User: What surface of the target, a YcfA family protein, does this antibody Fv cover? These are the starting sequences.

Target: MPKLPAIEGDEFVKFLQKIGFEIIRTKGSHVRLKSKDGKYTTVPVHKNKILPKGLLRKIIREDLQIELNEFLRLYSDFKKGKK

Starting design: VH: QVQLVQSGAEVKKPGSSVKVSCKASGGTIGKSPISWVRQAPGQGLEWMGWIDLLRGKINYAQKFQGRVIITADESSNTAYMELNSLKSEDTAVYYCAKSYTSIILLSGSPYRFWIGIWGQGTMVTVSS VL: DIVLTQTPLSLPVSLGDQASISCRSSQSLLNSDGDNNLHWYLQKPGQSPKLLIYKGKYRASGVPDRFSGSGSGTDFTLKISRVEAEDLGVYFCSQVSSSGLITFGAGTKLELK

The two are predicted to dock like this:
């Protein structure tokens, strides 16, 4: 079972922007993003808080619709590229 | 963890129609293309078409154009494939399958997905 | 239509052998972003197909590292470094065209000698 990395909400938002999501609304701590092909996701951003792993898995599976190893590869590239 | 569960086996007469259902659990059918693929006994895989509810598009293989109807109902999280005017050569296992998409969604361009998750298959036997 | 030609159609092996399966495409499958639209599936006896390799070279989650994919453009290879009993079955390559049409190779049956 591949392990998901620990990711803060604000860092995950930056990752999503790098791969083509656009912030369309911020309501409180929740950031809502949309891709050009019409996918939506919502990311809670709290100071110094790691996203719950269950939520991260759900976003990858349900909102992004990408294979888990594909996510891990792209996130690793994002971390190396410093955004 | 996404699962696709298909309706049960069917025995049909030539000239009739069959409608196979494909219900998703652990995931939503409306966020990536759902394909239908069949396999006649002892044969390879034959793509029939897909539905992409996100883009509002349906694409059929030429061989099945005019005989196949692919639909989906997001409220029940279920996709359907209907094949009309059945012939004995339509005897096959029919699979539904859900795609993963390429992360480079920014292109807005062409079909950058691949079949990821397959249903268990539905045997349809067409005999007189 | 894009035609995928697999060789061999049947590959008899002993457990522990290295196996190599080829898929050749009638048209280039290389995208402008550098990825190939070529994917590999395994159908074990009595089961649905399952994804092994996507984009020519990336292993799907849960696929052992004895499976590897290589190639680009029109020529692709799937290798199994040490065949195990659970690897027996029919291997299919597949592509999605720029117009959204999906085709499969005819399959390669990996079976015991």
């Amino acid at each position: 079972m591949p392990k998901l990395p620990a990711i803060e909400g604000d860092e995950f938002v930056k990752f999503l922007q790098k791969i083509g999501f656009e912030i369309i609304r911020t309501k409180g701590s929740h950031v809502r993003l949309k891709s050009k092909d019409g996918k939506y996701t919502t990311v809670p951003v709290h100071k110094n808080k790691i996203l719950p792993k269950g939520l991260l898995r759900k976003i990858i599976r349900e909102d992004l619709q990408i294979e888990l190893n594909e996510f891990l590869r792209l996130y690793s590239d994002f971390k190396k590229g410093k955004k | 963890q996404v699962q696709l569960v298909q309706s049960g086996a069917e025995v049909k007469k030539p000239g009739s129609s069959v409608k196979v259902s494909c219900k998703a659990s652990g995931g939503t059918i409306g966020k990536s293309p759902i394909s239908w693929v069949r396999q006649a006994p002892g044969q390879g895989l034959e793509w029939m078409g897909w539905i992409d509810l996100l883009r509002g598009k349906i694409n059929y293989a030429q061989k099945f154009q005019g005989r196949v109807i692919i639909t989906a109902d997001e409220s029940s999280n279920t996709a359907y494939m209907e094949l009309n005017s059945l012939k004995s050569e339509d005897t096959a296992v029919y699979y539904c399958a859900k795609s993963y998409t390429s992360i480079i969604l920014l292109s807005g361009s062409p079909y950058r997905f691949w079949i990821g998750i397959w249903g268990q298959g539905t045997m349809v036997t067409v005999s007189s | 239509d894009i035609v995928l030609t697999q060789t061999p159609l049947s590959l008899p092996v002993s457990l522990g052998d290295q196996a190599s399966i080829s898929c050749r495409s009638s048209q280039s499958l290389l995208n402008s972003d550098g990825d190939n639209n070529l994917h590999w599936y395994l159908q074990k006896p009595g089961q649905s197909p399952k994804l092994l390799i996507y984009k020519g070279k990336y292993r799907a989650s849960g696929v052992p590292d004895r499976f590897s994919g290589s190639g680009s453009g029109t020529d692709f290879t799937l290798k199994i470094s040490r065949v195990e009993a659970e690897d027996l079955g029919v291997y299919f390559c597949s592509q999605v065209s720029s117009s959204g049409l999906i085709t499969f190779g005819a399959g390669t049956k990996l079976e015991l000698k």

Advisor: The modelled site spans parts of the target's helices, short stretches of strand and the loops between them, mixing hydrophobic side chains with many charged ones. Every structure here, and every gain, loss or unchanged result, is computed rather than measured. The starting design has no reliably predicted position on the target. Residues are numbered sequentially along each chain, not by an antibody scheme, and each trial is compared with the best design so far, called the reference.

User: True or false: with VH L105V, the binder no longer binds as well as the reference.

Advisor: False; it is predicted to bind about as well. The contacts of Leu105, in CDR-H3, are unknown because the starting complex is uncertain. The shorter valine only grazes target Lys36 and Asp37, and the mutation is not kept.

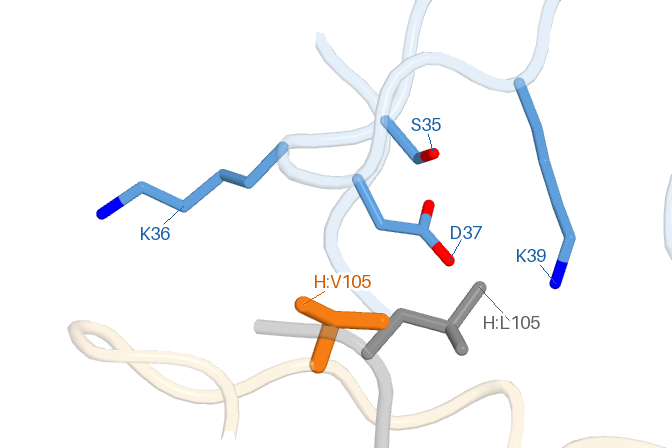
VH L105V, with the old side chain in gray, the new one in orange, and target Ser35, Lys36, Asp37 and Lys39 in blue. Only one of the repeated predictions is pictured each time, with dashes for its possible hydrogen bonds; the discussion ignores those that don't recur across predictions.

User: Would you expect VH S32Q to help the binder engage the target?

Advisor: No, it is predicted to hinder engagement. Glutamine puts a longer polar side chain into CDR-H1, but neither version docks convincingly, so contacts cannot explain the loss. Ser32 stays.

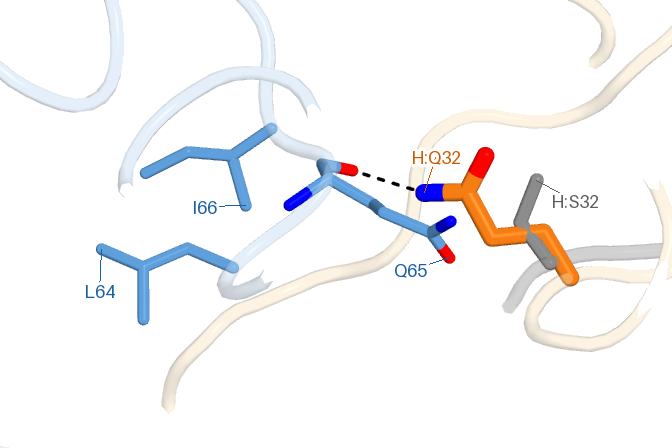
VH S32Q with target Leu64, Gln65 and Ile66.

User: Is the VH T101Q variant expected to keep, gain or lose binding?

Advisor: It is expected to lose binding. A short, branched side chain with a hydroxyl gives way to a flexible amide in CDR-H3. With no dependable complex before or after, the cause remains open, and Thr101 is retained.

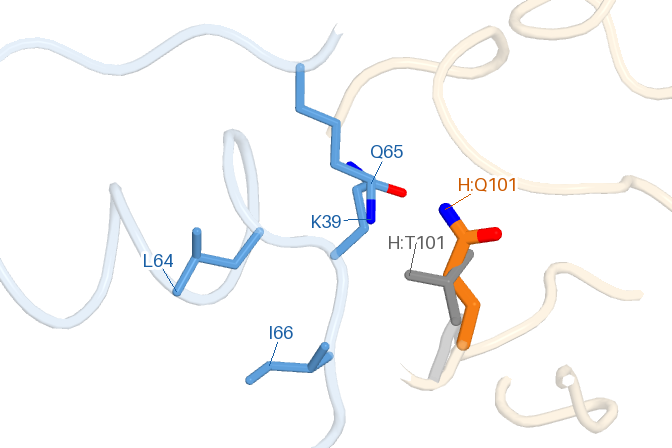
VH T101Q with target Lys39, Leu64, Gln65 and Ile66.

User: True or false: VH S32D leaves the binder weaker than the reference.

Advisor: True, its predicted binding is weaker, again without a trustworthy placement. Both neutral glutamine and acidic aspartate fall short at this CDR-H1 position, which may mean that serine's small size matters. The reference is unchanged.

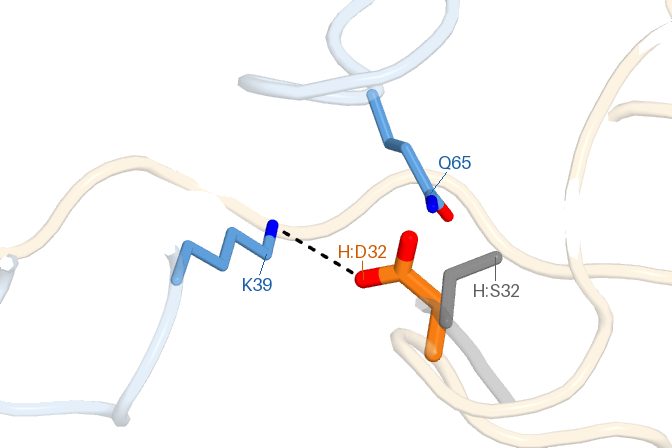
VH S32D with target Lys39 and Gln65.

User: Should VH K31R help engagement?

Advisor: No, predicted engagement seems unaffected. In CDR-H1, Arg31 forms a salt bridge with target Asp63, hydrogen-bonds to the backbone of Glu62 and rests against Gln65. The lysine's contacts in the starting design are unknown, so these cannot be counted as gains. Lys31 stays.

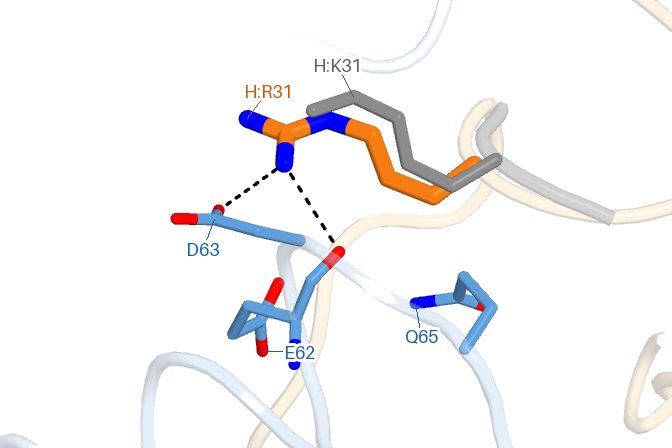
VH K31R with target Glu62, Asp63 and Gln65.

User: Does VH W114Y keep, gain or lose binding?

Advisor: It is predicted to gain a great deal, and it becomes the reference. With tryptophan at this CDR-H3 position the complex is uncertain, whereas with tyrosine it is well defined. Yet Tyr114 only brushes target Glu67, too little to explain the gain. The smaller ring may help the loop settle into a suitable shape, though that is an inference.

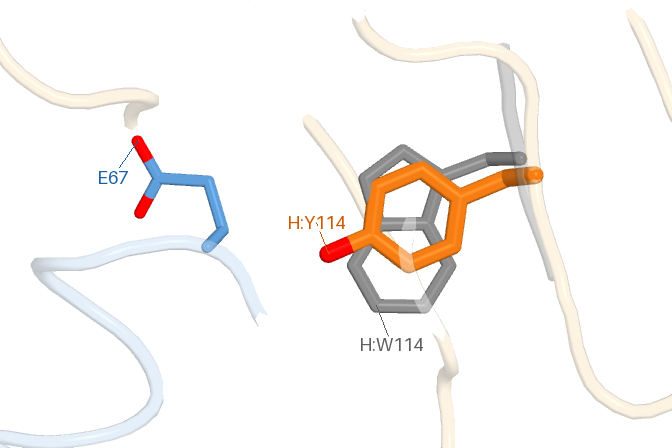
VH W114Y with target Glu67.

User: True or false: with VH K98T, S102G and L105F together, the binder falls short of the reference.

Advisor: True, it is predicted to bind far less well. Within CDR-H3, Thr98 loses the hydrogen bond that Lys98 makes to target Gln65, and Gly102 gives up serine's faint contact with Glu70. Where Leu105 skims target Ile19, Gly20 and Lys36, Phe105 lies against Ile19 and forms a backbone hydrogen bond with it.

CDR-H1 changes too. VH Thr28 loses its hydrogen bonds to target Glu62, and VH Ser32 its packing against Gln65, although the backbones of VH Lys31 and Ser32 gain bonds to Lys39 and Gln65, respectively. No single mutation can be blamed, and none is kept.

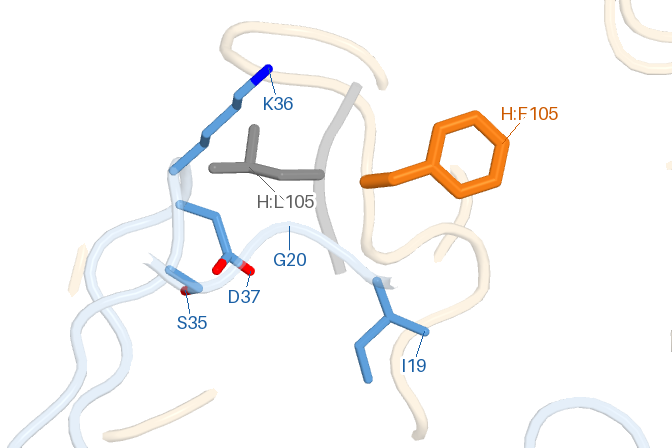
VH L105F with target Ile19, Gly20, Ser35, Lys36 and Asp37.

User: Would you expect VL S61N to help?

Advisor: No, modelled binding is about the same. Ser61, in CDR-L2, hydrogen-bonds to target Glu67 and Asn69. Asparagine keeps the bond from its own backbone to Glu67, loses the side-chain bonds and meets target Pro2, while VH Ile104 loses contact with target Leu64. The changes may offset one another, and Ser61 stays.

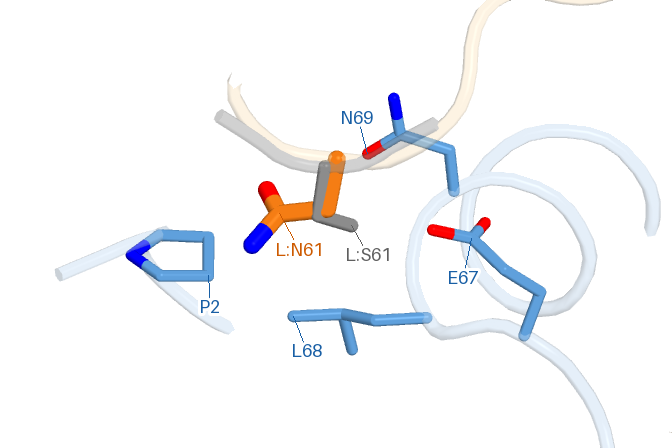
VL S61N with target Pro2, Glu67, Leu68 and Asn69.

User: Is VH Y100E likely to keep, gain or lose binding?

Advisor: A large loss is predicted. Tyr100, in CDR-H3, lies against target Ile66 and Glu67, while the glutamate variant has no reliable placement. Removing the ring probably costs packing, and a negative charge near Glu67 could add repulsion. Tyr100 is retained.

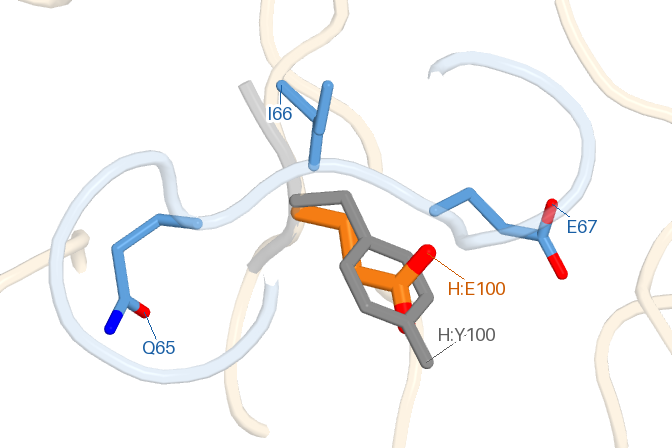
VH Y100E, laid onto the reference's pose, with target Gln65, Ile66 and Glu67.

User: True or false: combining VH G26R, Y100D and L105T weakens binding.

Advisor: True, predicted binding is far weaker, and the complex becomes uncertain. In the reference, the backbone of CDR-H1 Gly26 bonds to target Arg61, VH Tyr100 covers Ile66 and Glu67, and VH Leu105 makes only glancing contacts. Another acid at position 100 is a plausible cause, given Y100E, but this trial cannot separate the mutations. All are dropped.

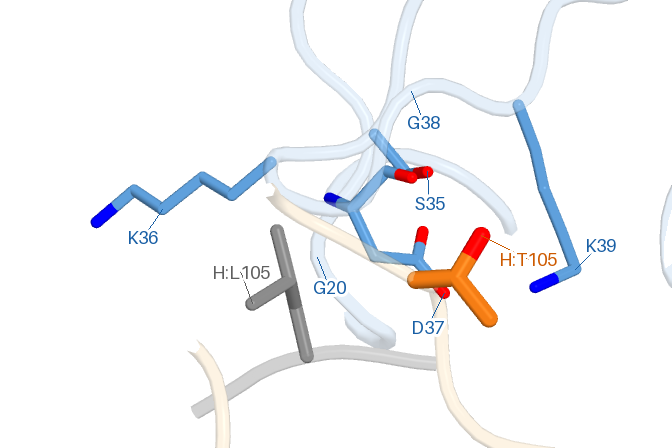
VH L105T, laid onto the reference's pose, with target Gly20, Ser35, Lys36, Asp37, Gly38 and Lys39.

User: Would VH K31W help the binder engage?

Advisor: No, it is expected to hinder engagement severely. Lys31 rests against target Gln65, and tryptophan reaches Lys39 and Tyr40 as well. However, VH Thr28 loses its hydrogen bonds to target Glu62, and VH Ser32 its packing against Gln65. Since flexible, positively charged arginine is tolerated in the starting design, the rigid bulk or the missing charge may be what disturbs CDR-H1. The reference stands.

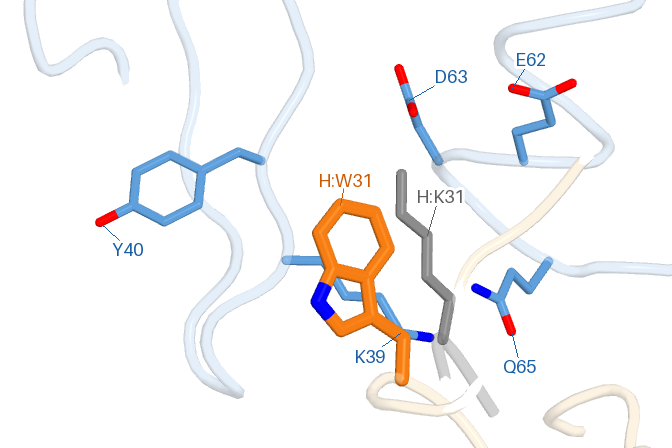
VH K31W with target Lys39, Tyr40, Glu62, Asp63 and Gln65.

User: What is expected of VH I104F: binding kept, gained or lost?

Advisor: A gain is predicted, and this variant becomes the reference. Ile104, in CDR-H3, contacts target Phe21 and Leu64. Phenylalanine keeps those and adds Ile19, Ser35, Lys39 and Ile66, while its backbone hydrogen-bonds to the backbones of Lys36 and Asp37. VH Thr101 also gains packing against target Lys39 and a bond to the Leu64 backbone. The larger ring appears to fill a mostly hydrophobic pocket more completely, seating the neighbouring loop with it.

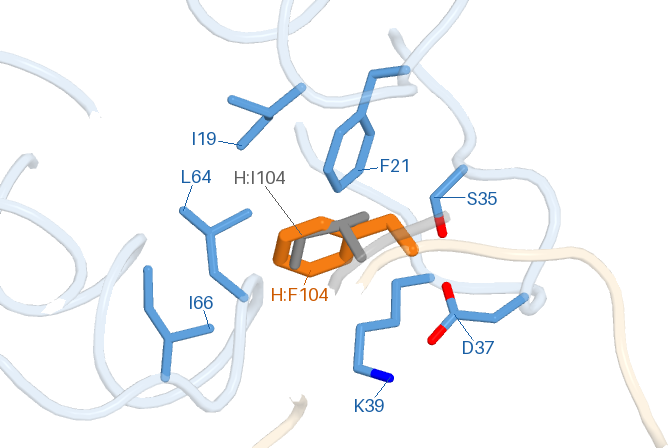
VH I104F with target Ile19, Phe21, Ser35, Asp37, Lys39, Leu64 and Ile66.

User: True or false: on this reference, VH L105V reduces binding.

Advisor: False; computed binding is about as good. Leu105 grazes target Lys36, and valine lightly touches Ile19, Gly20 and Lys36. Neither seems to contribute much, consistent with the same mutation in the starting design. The reference does not change.

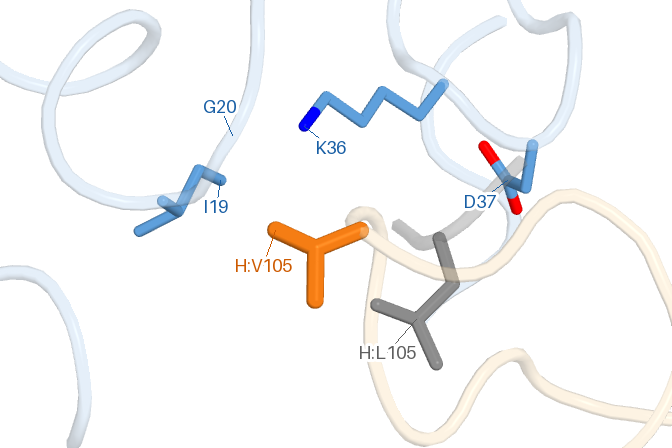
VH L105V with target Ile19, Gly20, Lys36 and Asp37.

User: Do you expect VH I103W to improve engagement?

Advisor: No, it looks unaffected in the prediction. Either side chain at this CDR-H3 position only skims target Asp37, so the added bulk finds no new surface. VH Phe104 loses its backbone bonds to target Lys36 and Asp37 without an evident penalty, suggesting that its ring matters more than those bonds. Ile103 stays.

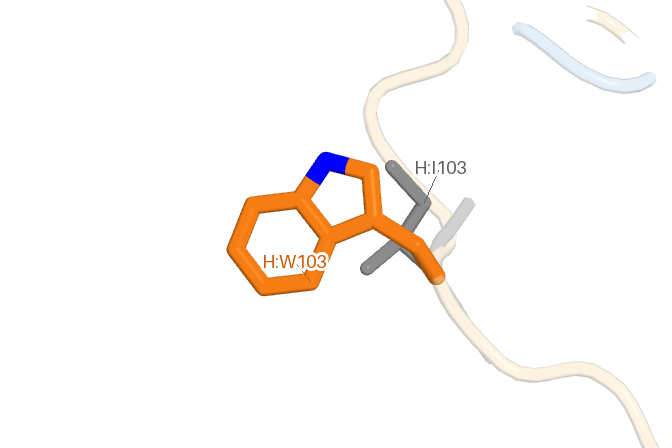
VH I103W, with no target residue close enough to be drawn.

User: With VH S102A, VH L105V and VL V96I together, is binding kept, gained or lost?

Advisor: It is predicted to gain, and all three are carried forward. Neither VH position 102 in CDR-H3 nor VL position 96 in CDR-L3 has a persistent target contact, before or after. VH Val105 brushes target Ile19, Gly20 and Lys36, where leucine brushes only Lys36. These contacts do not explain the improvement. L105V alone is neutral, so the other mutations or the combination may act indirectly, perhaps through loop shape.

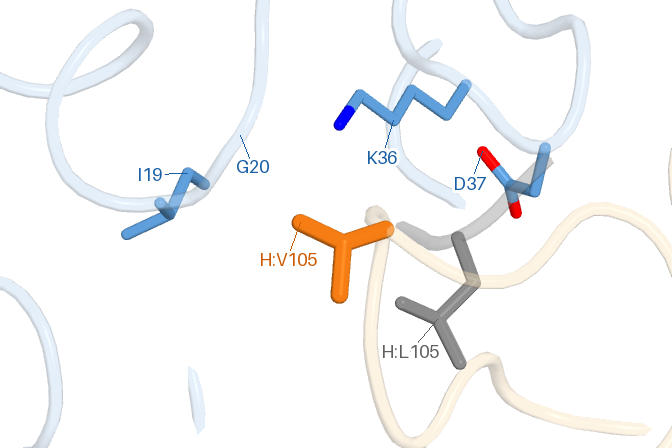
VH L105V in the combined variant, with target Ile19, Gly20, Lys36 and Asp37.

User: Which design is best overall?

Advisor: The one carrying VH S102A, I104F, L105V and W114Y with VL V96I. It is predicted to bind far better than the start, with a confidently modelled interface.

Final design: VH: QVQLVQSGAEVKKPGSSVKVSCKASGGTIGKSPISWVRQAPGQGLEWMGWIDLLRGKINYAQKFQGRVIITADESSNTAYMELNSLKSEDTAVYYCAKSYTAIFVLSGSPYRFYIGIWGQGTMVTVSS VL: DIVLTQTPLSLPVSLGDQASISCRSSQSLLNSDGDNNLHWYLQKPGQSPKLLIYKGKYRASGVPDRFSGSGSGTDFTLKISRVEAEDLGVYFCSQISSSGLITFGAGTKLELK

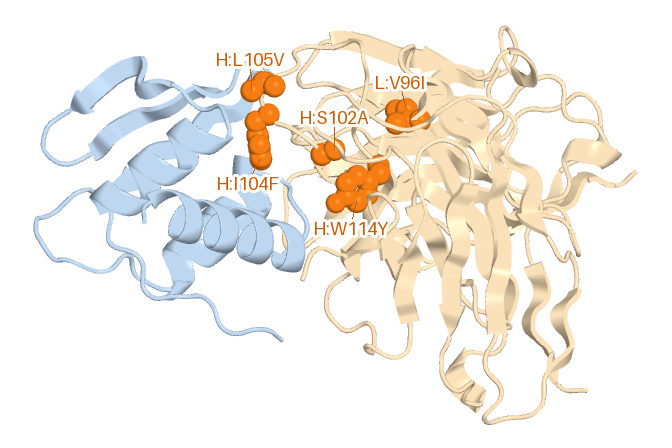
The whole final complex, with the target in pale blue, the binder in pale orange and the side chains that differ from the start as orange spheres.

User: What does this target want from a binder?

Advisor: The predictions favor aromatic side chains in CDR-H3: VH Phe104 in the pocket lined by target Ile19, Phe21, Leu64 and Ile66, and VH Tyr100 over Ile66 and Glu67. They also strongly prefer tyrosine to tryptophan at VH 114, despite its slight contact.

Polar contacts surround this core. VH Ser32, Lys98 and Thr101 hydrogen-bond to target Gln65, and VH Thr28 to Glu62. VL Ser61 bonds to target Glu67 and Asn69, though asparagine is tolerated there. Salt bridges join VH Arg55 to target Asp37 and VL Lys55 to target Glu70, but no trial tests them.

The predictions argue against an acid at VH 100, tryptophan at VH 31, glutamine or aspartate at VH 32, and glutamine at VH 101. VH 103 and 105 seem more forgiving. Extra bulk is favored where it fills the hydrophobic pocket, and disfavored where its new contacts come at the cost of those CDR-H1 already makes.